The binder covers a surface made of a short β-strand and the loops and helices around it, where aromatic side chains lie among charged ones. This surface belongs to an SseB N-terminal domain-containing protein from Vagococcus, and the binder is a nanobody. Every structure here is computed, and every statement about binding rests on a prediction rather than a measurement.

Target sequence: MFKELETELKTAEPKDFLTLLKEKEISDYKGYLLFNLTNIESNFYQNLEFLKDDDIWLQEELKDYAIVAQTIDNDYVLATDTSVLVIPYSLNKKDSEFFELSSIDFFIQLEEKNLNSNILAS

Starting nanobody: QVQLVESGGGLVQPGGSLRLSCAASGFTLSKYYSGWFRQDPGKEREFVAALGGKSGFTAYADSVKGRFTISRDNAKNTLYLQMNNPKPEDTAVYYCARLDDTVLRFSPESWDYWGQGTQVTVSS

Co-folded model of the target and the binder:
């Protein structure tokens, strides 16, 4: 699925990835990863504010990221054009995982079962 | 045999500066994520900074961002932490570490090799 989408992407920007998924009417991957959910950003940042303490991400630390997916377990996948940050449902910094990959390369590796994540199921 | 040896710790005045060094042997620093953690007595080690192997990517704990700089000298196979404008809260034992993963992880339990540590004390 994602490997076929790669040839149609104009840039590595997360916005272009999400737009392409929407144009292809792809709302999920295997019912596990959910894309383009309504209110995902507002819900995510409200949870950060509600839970805020020294172990939780601050919104300003994430300002350059777009939210590209949420799992059915309420984990979050955030991205820039060059990186992906996977944040578990607890929102803890120290349990998060940082990948030096574009969104499309990240999801290709997940689909091919080459992604080394302790958070995301493959 | 992988070894990491920290040096350069000591007493520093608030607003001063100190540079920590970590001499690596038995591996090439530029092939791995490497970084600095610190620990107060009775507390868990906490992440301070990381430096990517090939990419040169840097990550910092929010508490040190803008004040501390991680760097590497590949010719000397040595990792550095430049500590500018230190605060009394920066007083800790500082550890150099190597991560054997292509995924950057912030939990000290995920890091594979550690130095013996060097004490930094910021006077108040």
């Amino acid at each position: 699925m994602f490997k076929e989408l790669e040839t149609e992407l104009k840039t590595a920007e997360p916005k272009d990835f999400l737009t392409l998924l929407k144009e292809k009417e792809i709302s999920d991957y295997k019912g596990y990863l959910l894309f383009n959910l309504t209110n995902i950003e507002s819900n995510f940042y409200q949870n950060l504010e509600f839970l805020k303490d020294d172990d939780i991400w601050l919104q300003e630390e994430l300002k350059d990221y777009a939210i590209v997916a949420q799992t059915i377990d309420n984990d979050y996948v955030l991205a820039t054009d060059t990186s992906v940050l996977v944040i578990p449902y607890s929102l803890n910094k120290k349990d998060s995982e940082f990948f030096e990959l574009s969104s499309i390369d990240f999801f290709i590796q997940l689909e091919e079962k080459n992604l080394n994540s302790n958070i995301l199921a493959s | 045999q992988v070894q990491l040896v920290e040096s350069g710790g000591g007493l520093v005045q608030p607003g001063g500066s100190l540079r920590l060094s970590c001499a690596a042997s038995g591996f090439t620093l530029s092939k791995y994520y490497s970084g600095w953690f610190r620990q107060d007595p009775g507390k868990e080690r906490e992440f301070v900074a990381a430096l990517g192997g090939k990419s040169g990517f840097t990550a910092y704990a929010d508490s040190v961002k803008g004040r501390f700089t991680i760097s590497r000298d590949n010719a000397k196979n040595t990792l550095y932490l430049q500590m500018n404008n230190p605060k009394p809260e920066d007083t800790a034992v500082y550890y150099c570490a190597r991560l054997d993963d292509t995924v950057l992880r912030f939990s000290p339990e995920s890091w594979d090799y550690w130095g013996q540590g060097t004490q930094v004390t910021v006077s108040s």

Residues are numbered sequentially along each chain, without an antibody numbering scheme. At the start, the binder's CDR3 lies along the target strand: L104 forms a backbone hydrogen bond with target F98, and R105 a salt bridge with target E97. The binder's F57, in CDR2, rests on target F98, while its Y33, in CDR1, and S55, in CDR2, hydrogen-bond to target E100. Mutations are always in the binder, and each mutant is compared with the working design, the best so far.

The binder with Y33W, L104R and R105K should bind far less avidly than the starting design. It has no reliable modelled position on the target. The mutations remove a hydroxyl that bonds to target E100, put a charge against target F98 and shorten the side chain that reaches target E97. Any of these could be responsible.

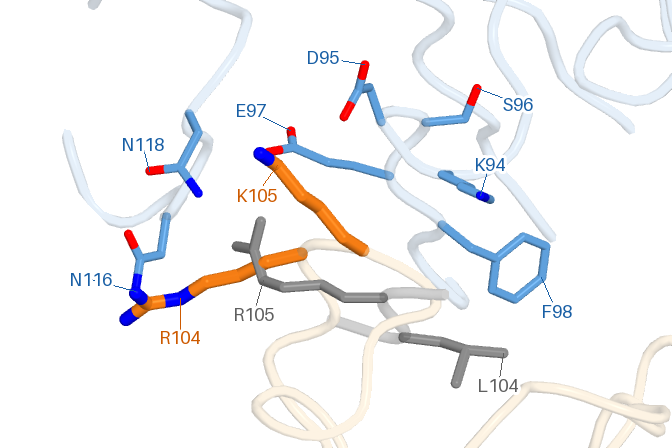
L104R and R105K near target E97, F98 and N116, with old side chains gray, new ones orange and target residues blue. The close-ups each come from a single predicted structure, whose polar contacts are dashed; some don't hold up in repeat predictions, and the text doesn't count them.

On this prediction, Y33L, F57H and R105L together make binding much weaker, and again no clear complex emerges. Leucine can replace neither the hydrogen bond of Y33 nor the salt bridge of R105, and histidine offers target F98 a smaller, more polar ring.

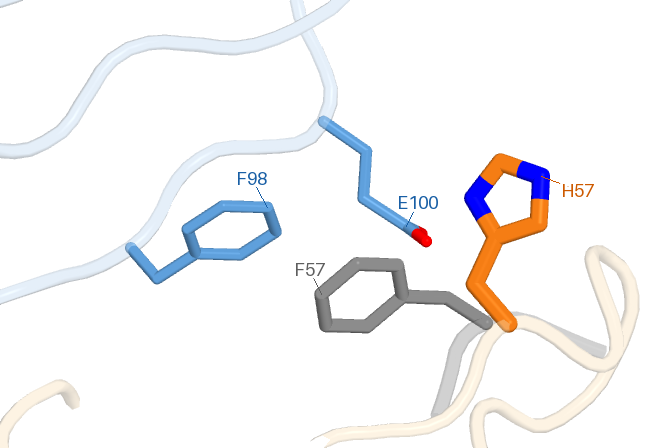
F57H beside target F98 and E100.

With G52A and G53S in CDR2 and D101S in CDR3, predicted binding improves. Neither glycine had a steady contact, but A52 now grazes target F98 and E100, and S53 hydrogen-bonds to E100. The backbone of binder K54 and S55 also engages that glutamate. In exchange, binder positions 101 and 33 lose their hydrogen bonds to target N116 and E100, and framework E44 its salt bridge to target K94. A better fit of CDR2 around the carboxylate is a plausible explanation. All three mutations enter the working design.

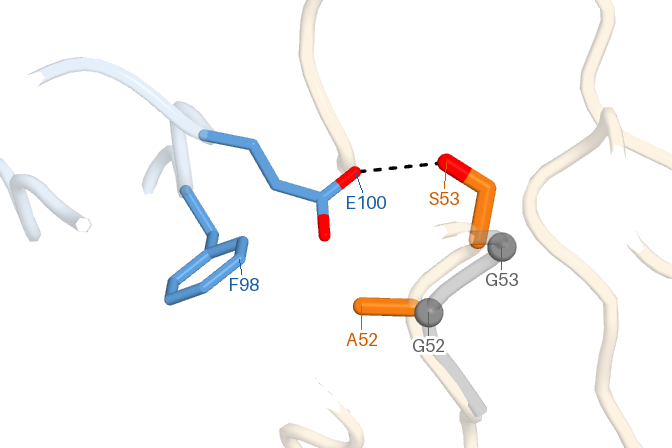
G52A and G53S beside target F98 and E100.

Predicted affinity after F57M is sharply reduced, with no dependable binding geometry. Methionine is hydrophobic but flexible, so in this setting the flat ring against target F98 appears to matter.

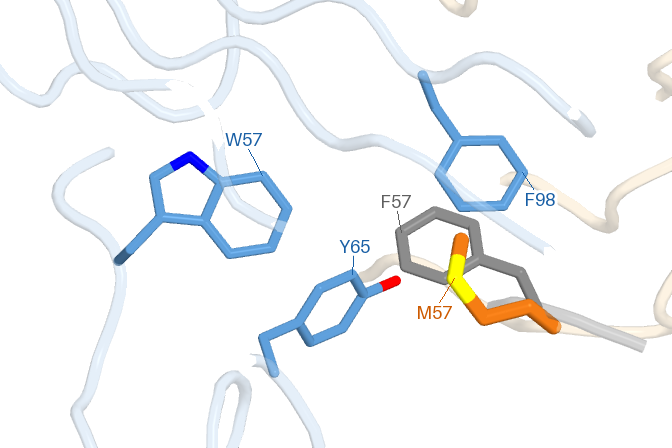
F57M among target W57, Y65 and F98.

The combination Y33H, S101D and T102P is expected to weaken affinity. H33 only brushes target E100, where the tyrosine packed, and the restored D101 does not recover its hydrogen bond to target N116. Binder V103 and R105 also lose contacts with that asparagine, perhaps because proline constrains CDR3.

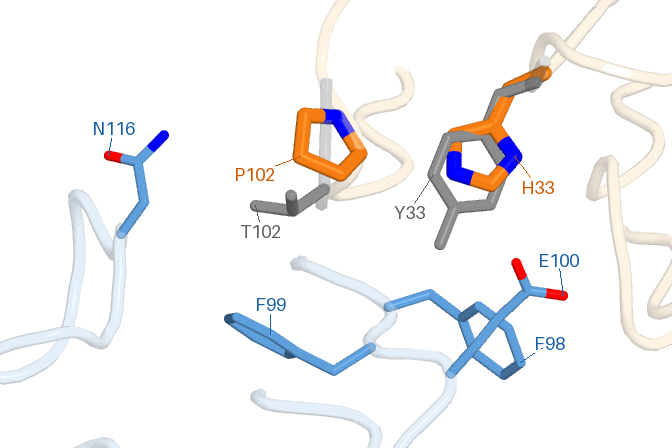
Y33H and T102P near target F98, F99, E100 and N116.

The binder with T102I should bind less avidly than the working design. Isoleucine packs against target F99 and L101, making more contact than the threonine did, but binder V103 and R105 lose contacts with target N116, and framework Y60 loses a backbone hydrogen bond to target K93. The local gain seems to come at the expense of the wider fit.

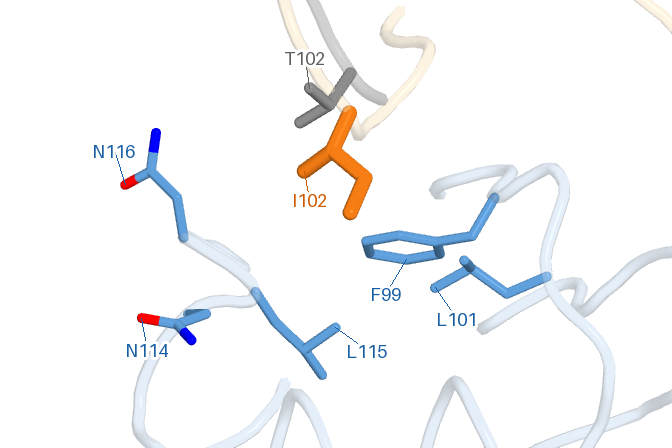
T102I near target F99, L101 and N116.

On this prediction, S53A, R105A and F106Y would greatly weaken binding. The complex cannot be modelled with confidence. The alanines strip away polar links to target E100, E97 and N116, while tyrosine adds a hydroxyl to the CDR3 ring that lay against target K94 and S96.

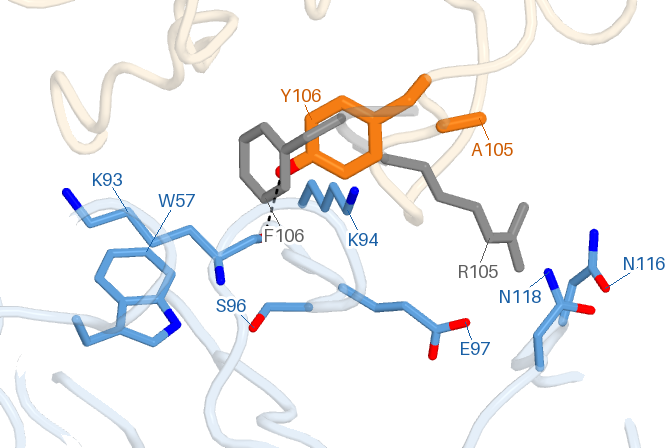
R105A and F106Y near target W57, K94, S96, E97 and N116.

With K54R, T102Y and V103M, computed binding deteriorates severely and the binder's placement becomes uncertain. K54 lay against target E100, and V103 fitted among target E97, F99 and N116. All three replacements are larger, so crowding is a possible cause.

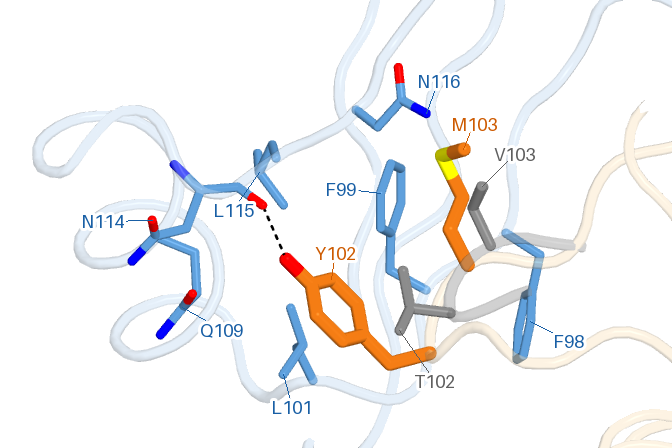
T102Y and V103M near target F98, F99, L101 and N116.

Predicted affinity after F57Y is reduced. The ring still rests on target F98, and binder Y33 even regains its hydrogen bond to target E100. The contacts do not explain the loss, though the added hydroxyl may be costly to bury among aromatic neighbours.

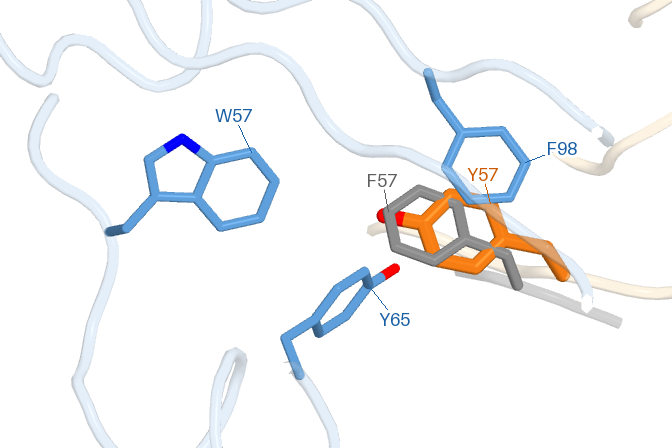
F57Y among target W57, Y65 and F98.

Together, Y33T, F57P and F106M are expected to weaken affinity drastically, leaving no trustworthy complex. The mutant gives up the rings that lay against target E100, F98, K94 and S96, probably sacrificing much of its packing surface.

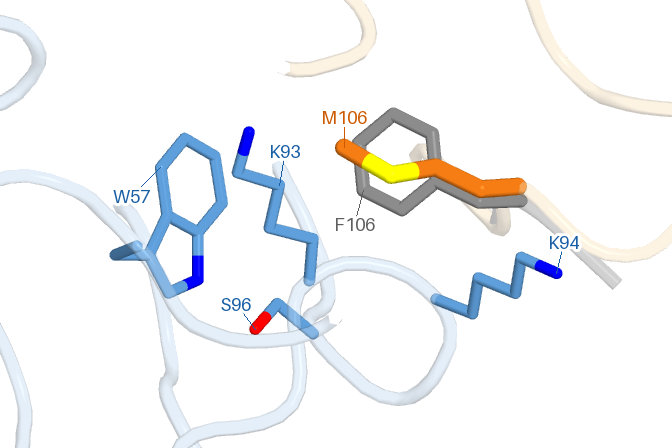
F106M near target W57, K93, K94 and S96.

The binder with S55T should bind more avidly than the working design. Threonine keeps the serine's backbone and side-chain hydrogen bonds to target E100 and adds packing against it, presumably through the extra methyl group. A close approach of like charges, binder D62 and target D54, also disappears. T55 is carried forward.

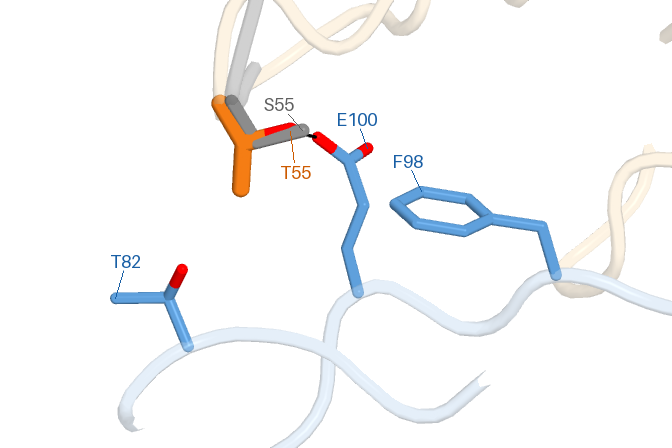
S55T near target T82, F98 and E100.

On this prediction, Y33H alone makes binding stronger. The smaller ring still lies against target E100, and binder A52 now packs on target F98, although binder S53 and R105 lose side-chain hydrogen bonds to target E100 and N116. Closer packing may outweigh those losses. The same histidine appeared earlier in a poorer mutant, so its companions there, or the absence of T55, may have masked its value. H33 joins the working design.

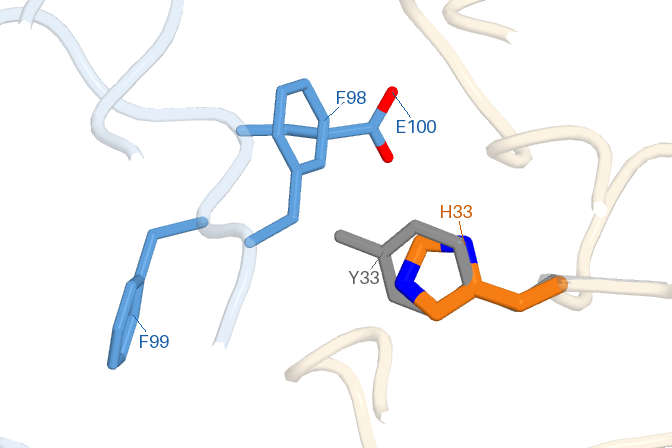
Y33H beside target F98, F99 and E100.

With S34M, F57M and S110D, predicted binding holds about steady. Binder positions 34 and 110 make no lasting target contact before or after. M57 keeps the contact with target F98 but loses the phenylalanine's contact with target W57, while binder S53 regains its bond to target E100. Since F57M alone was so damaging earlier, its cost evidently depends on the surrounding sequence. The working design keeps F57.

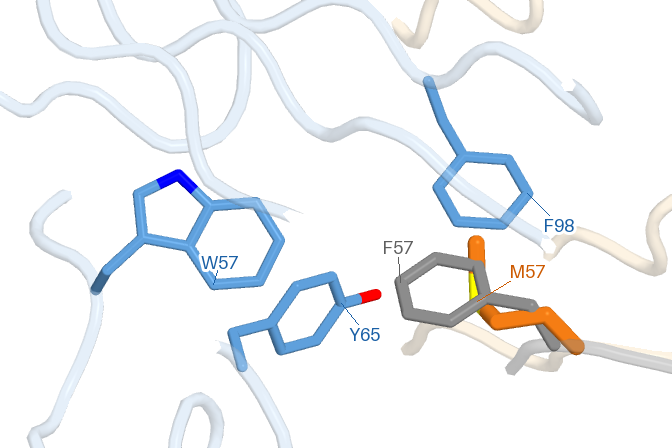
F57M with target W57, Y65 and F98 around it.

Predicted affinity after F106N is greatly reduced, and no credible arrangement of the two proteins remains. The phenylalanine lay against target W57, K94 and S96. A small polar amide probably cannot cover the tryptophan ring and lysine chain in the same way.

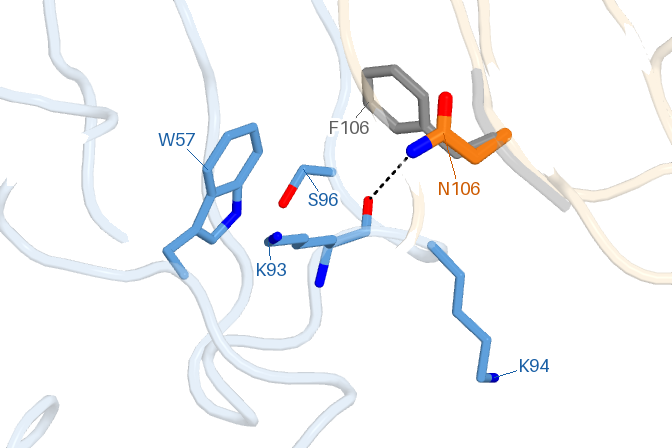
F106N near target W57, K93, K94 and S96.

The set H33K, K54Q and F106D is expected to weaken affinity severely. No convincing complex is found. Two side chains that lay against target E100 change, and a carboxylate replaces the ring beside target W57. Nearby target lysines might seem to invite an acid, but the asparagine result suggests that this site needs nonpolar bulk.

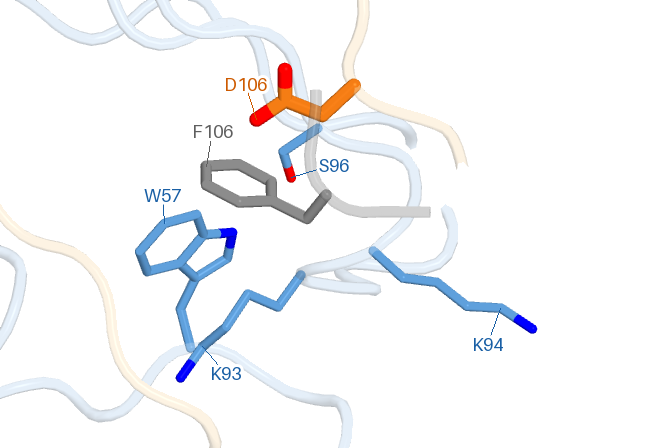
F106D near target W57, K93, K94 and S96.

The binder with S53M, L104F and R105K should bind far less avidly than the working design. Its position on the target is unresolved. Larger side chains arrive beside target E100 and F98, and lysine, though still positive, lacks the broad guanidinium group with which arginine can span target E97 and the backbone of N116. Their separate effects are unknown.

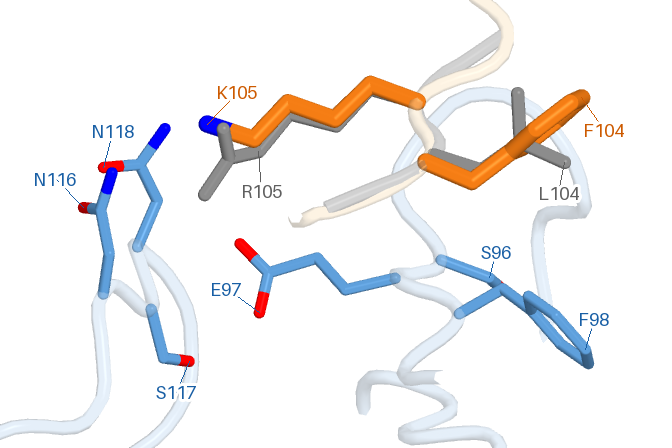
L104F and R105K near target E97, F98 and N116.

On this prediction, K31D, T102S and S107G would leave binding much the same. Position 31, in CDR1, has no steady target contact, and binder positions 102 and 107 only skim target F98 and K94, before and after. Binder R105 regains a hydrogen bond to target N116 without evident benefit, and the mutations are not kept.

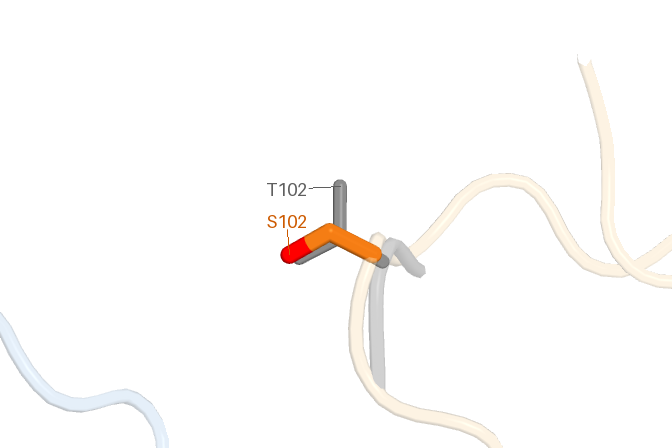
T102S, with no target residue close enough to be drawn.

With K31D in CDR1 and L99S and W111Y in CDR3, predicted binding improves. None of these positions steadily touches the target before or after, so contacts do not explain the gain. An indirect effect on loop shape or overall charge is possible. All three are retained.

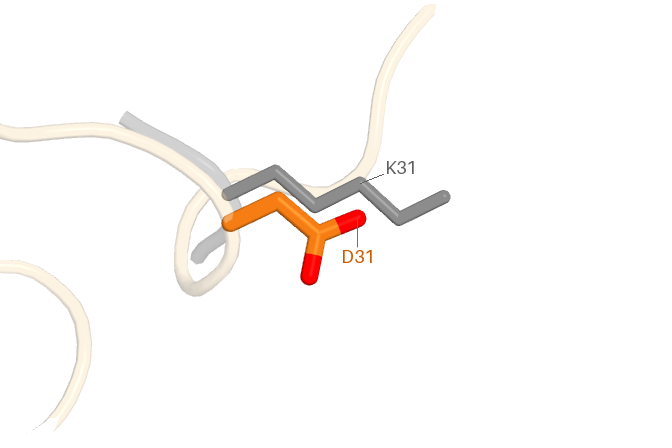
K31D, with no target residue near enough to be shown.

This last mutant is the best design overall, with a confidently modelled interface and far better predicted binding than the start. It carries K31D, Y33H, G52A, G53S, S55T, L99S, D101S and W111Y.

Final nanobody: QVQLVESGGGLVQPGGSLRLSCAASGFTLSDYHSGWFRQDPGKEREFVAALASKTGFTAYADSVKGRFTISRDNAKNTLYLQMNNPKPEDTAVYYCARSDSTVLRFSPESYDYWGQGTQVTVSS

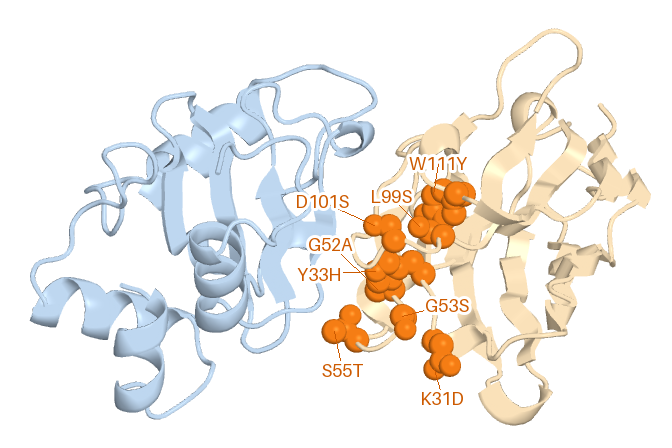
The whole final complex, with the target pale blue, the binder pale orange and the side chains that differ from the start as orange spheres.

The predictions favor a binder that follows the target strand and encloses E100 just beyond it. Around that glutamate, they favor hydrogen bonds from the backbone of binder positions 54 and 55, a threonine at 55 that both bonds and packs, and a compact histidine ring at 33. The target's F98 and W57 are best met by nonpolar side chains: binder A52, F57, L104 and F106. Binder V103 fits against target F99, and R105 links target E97 to N116, although these two and L104 were only changed in combinations. In the final model, framework D62 and K65 add salt bridges to target K93 and E61.

The predictions argue against a small polar or acidic residue at binder position 106, tyrosine at 57 and added bulk at 102, and they make methionine at 57 a risk. Every mutant that gives up R105 also fares badly. Extra contact appears to help only when the rest of the interface stays well seated.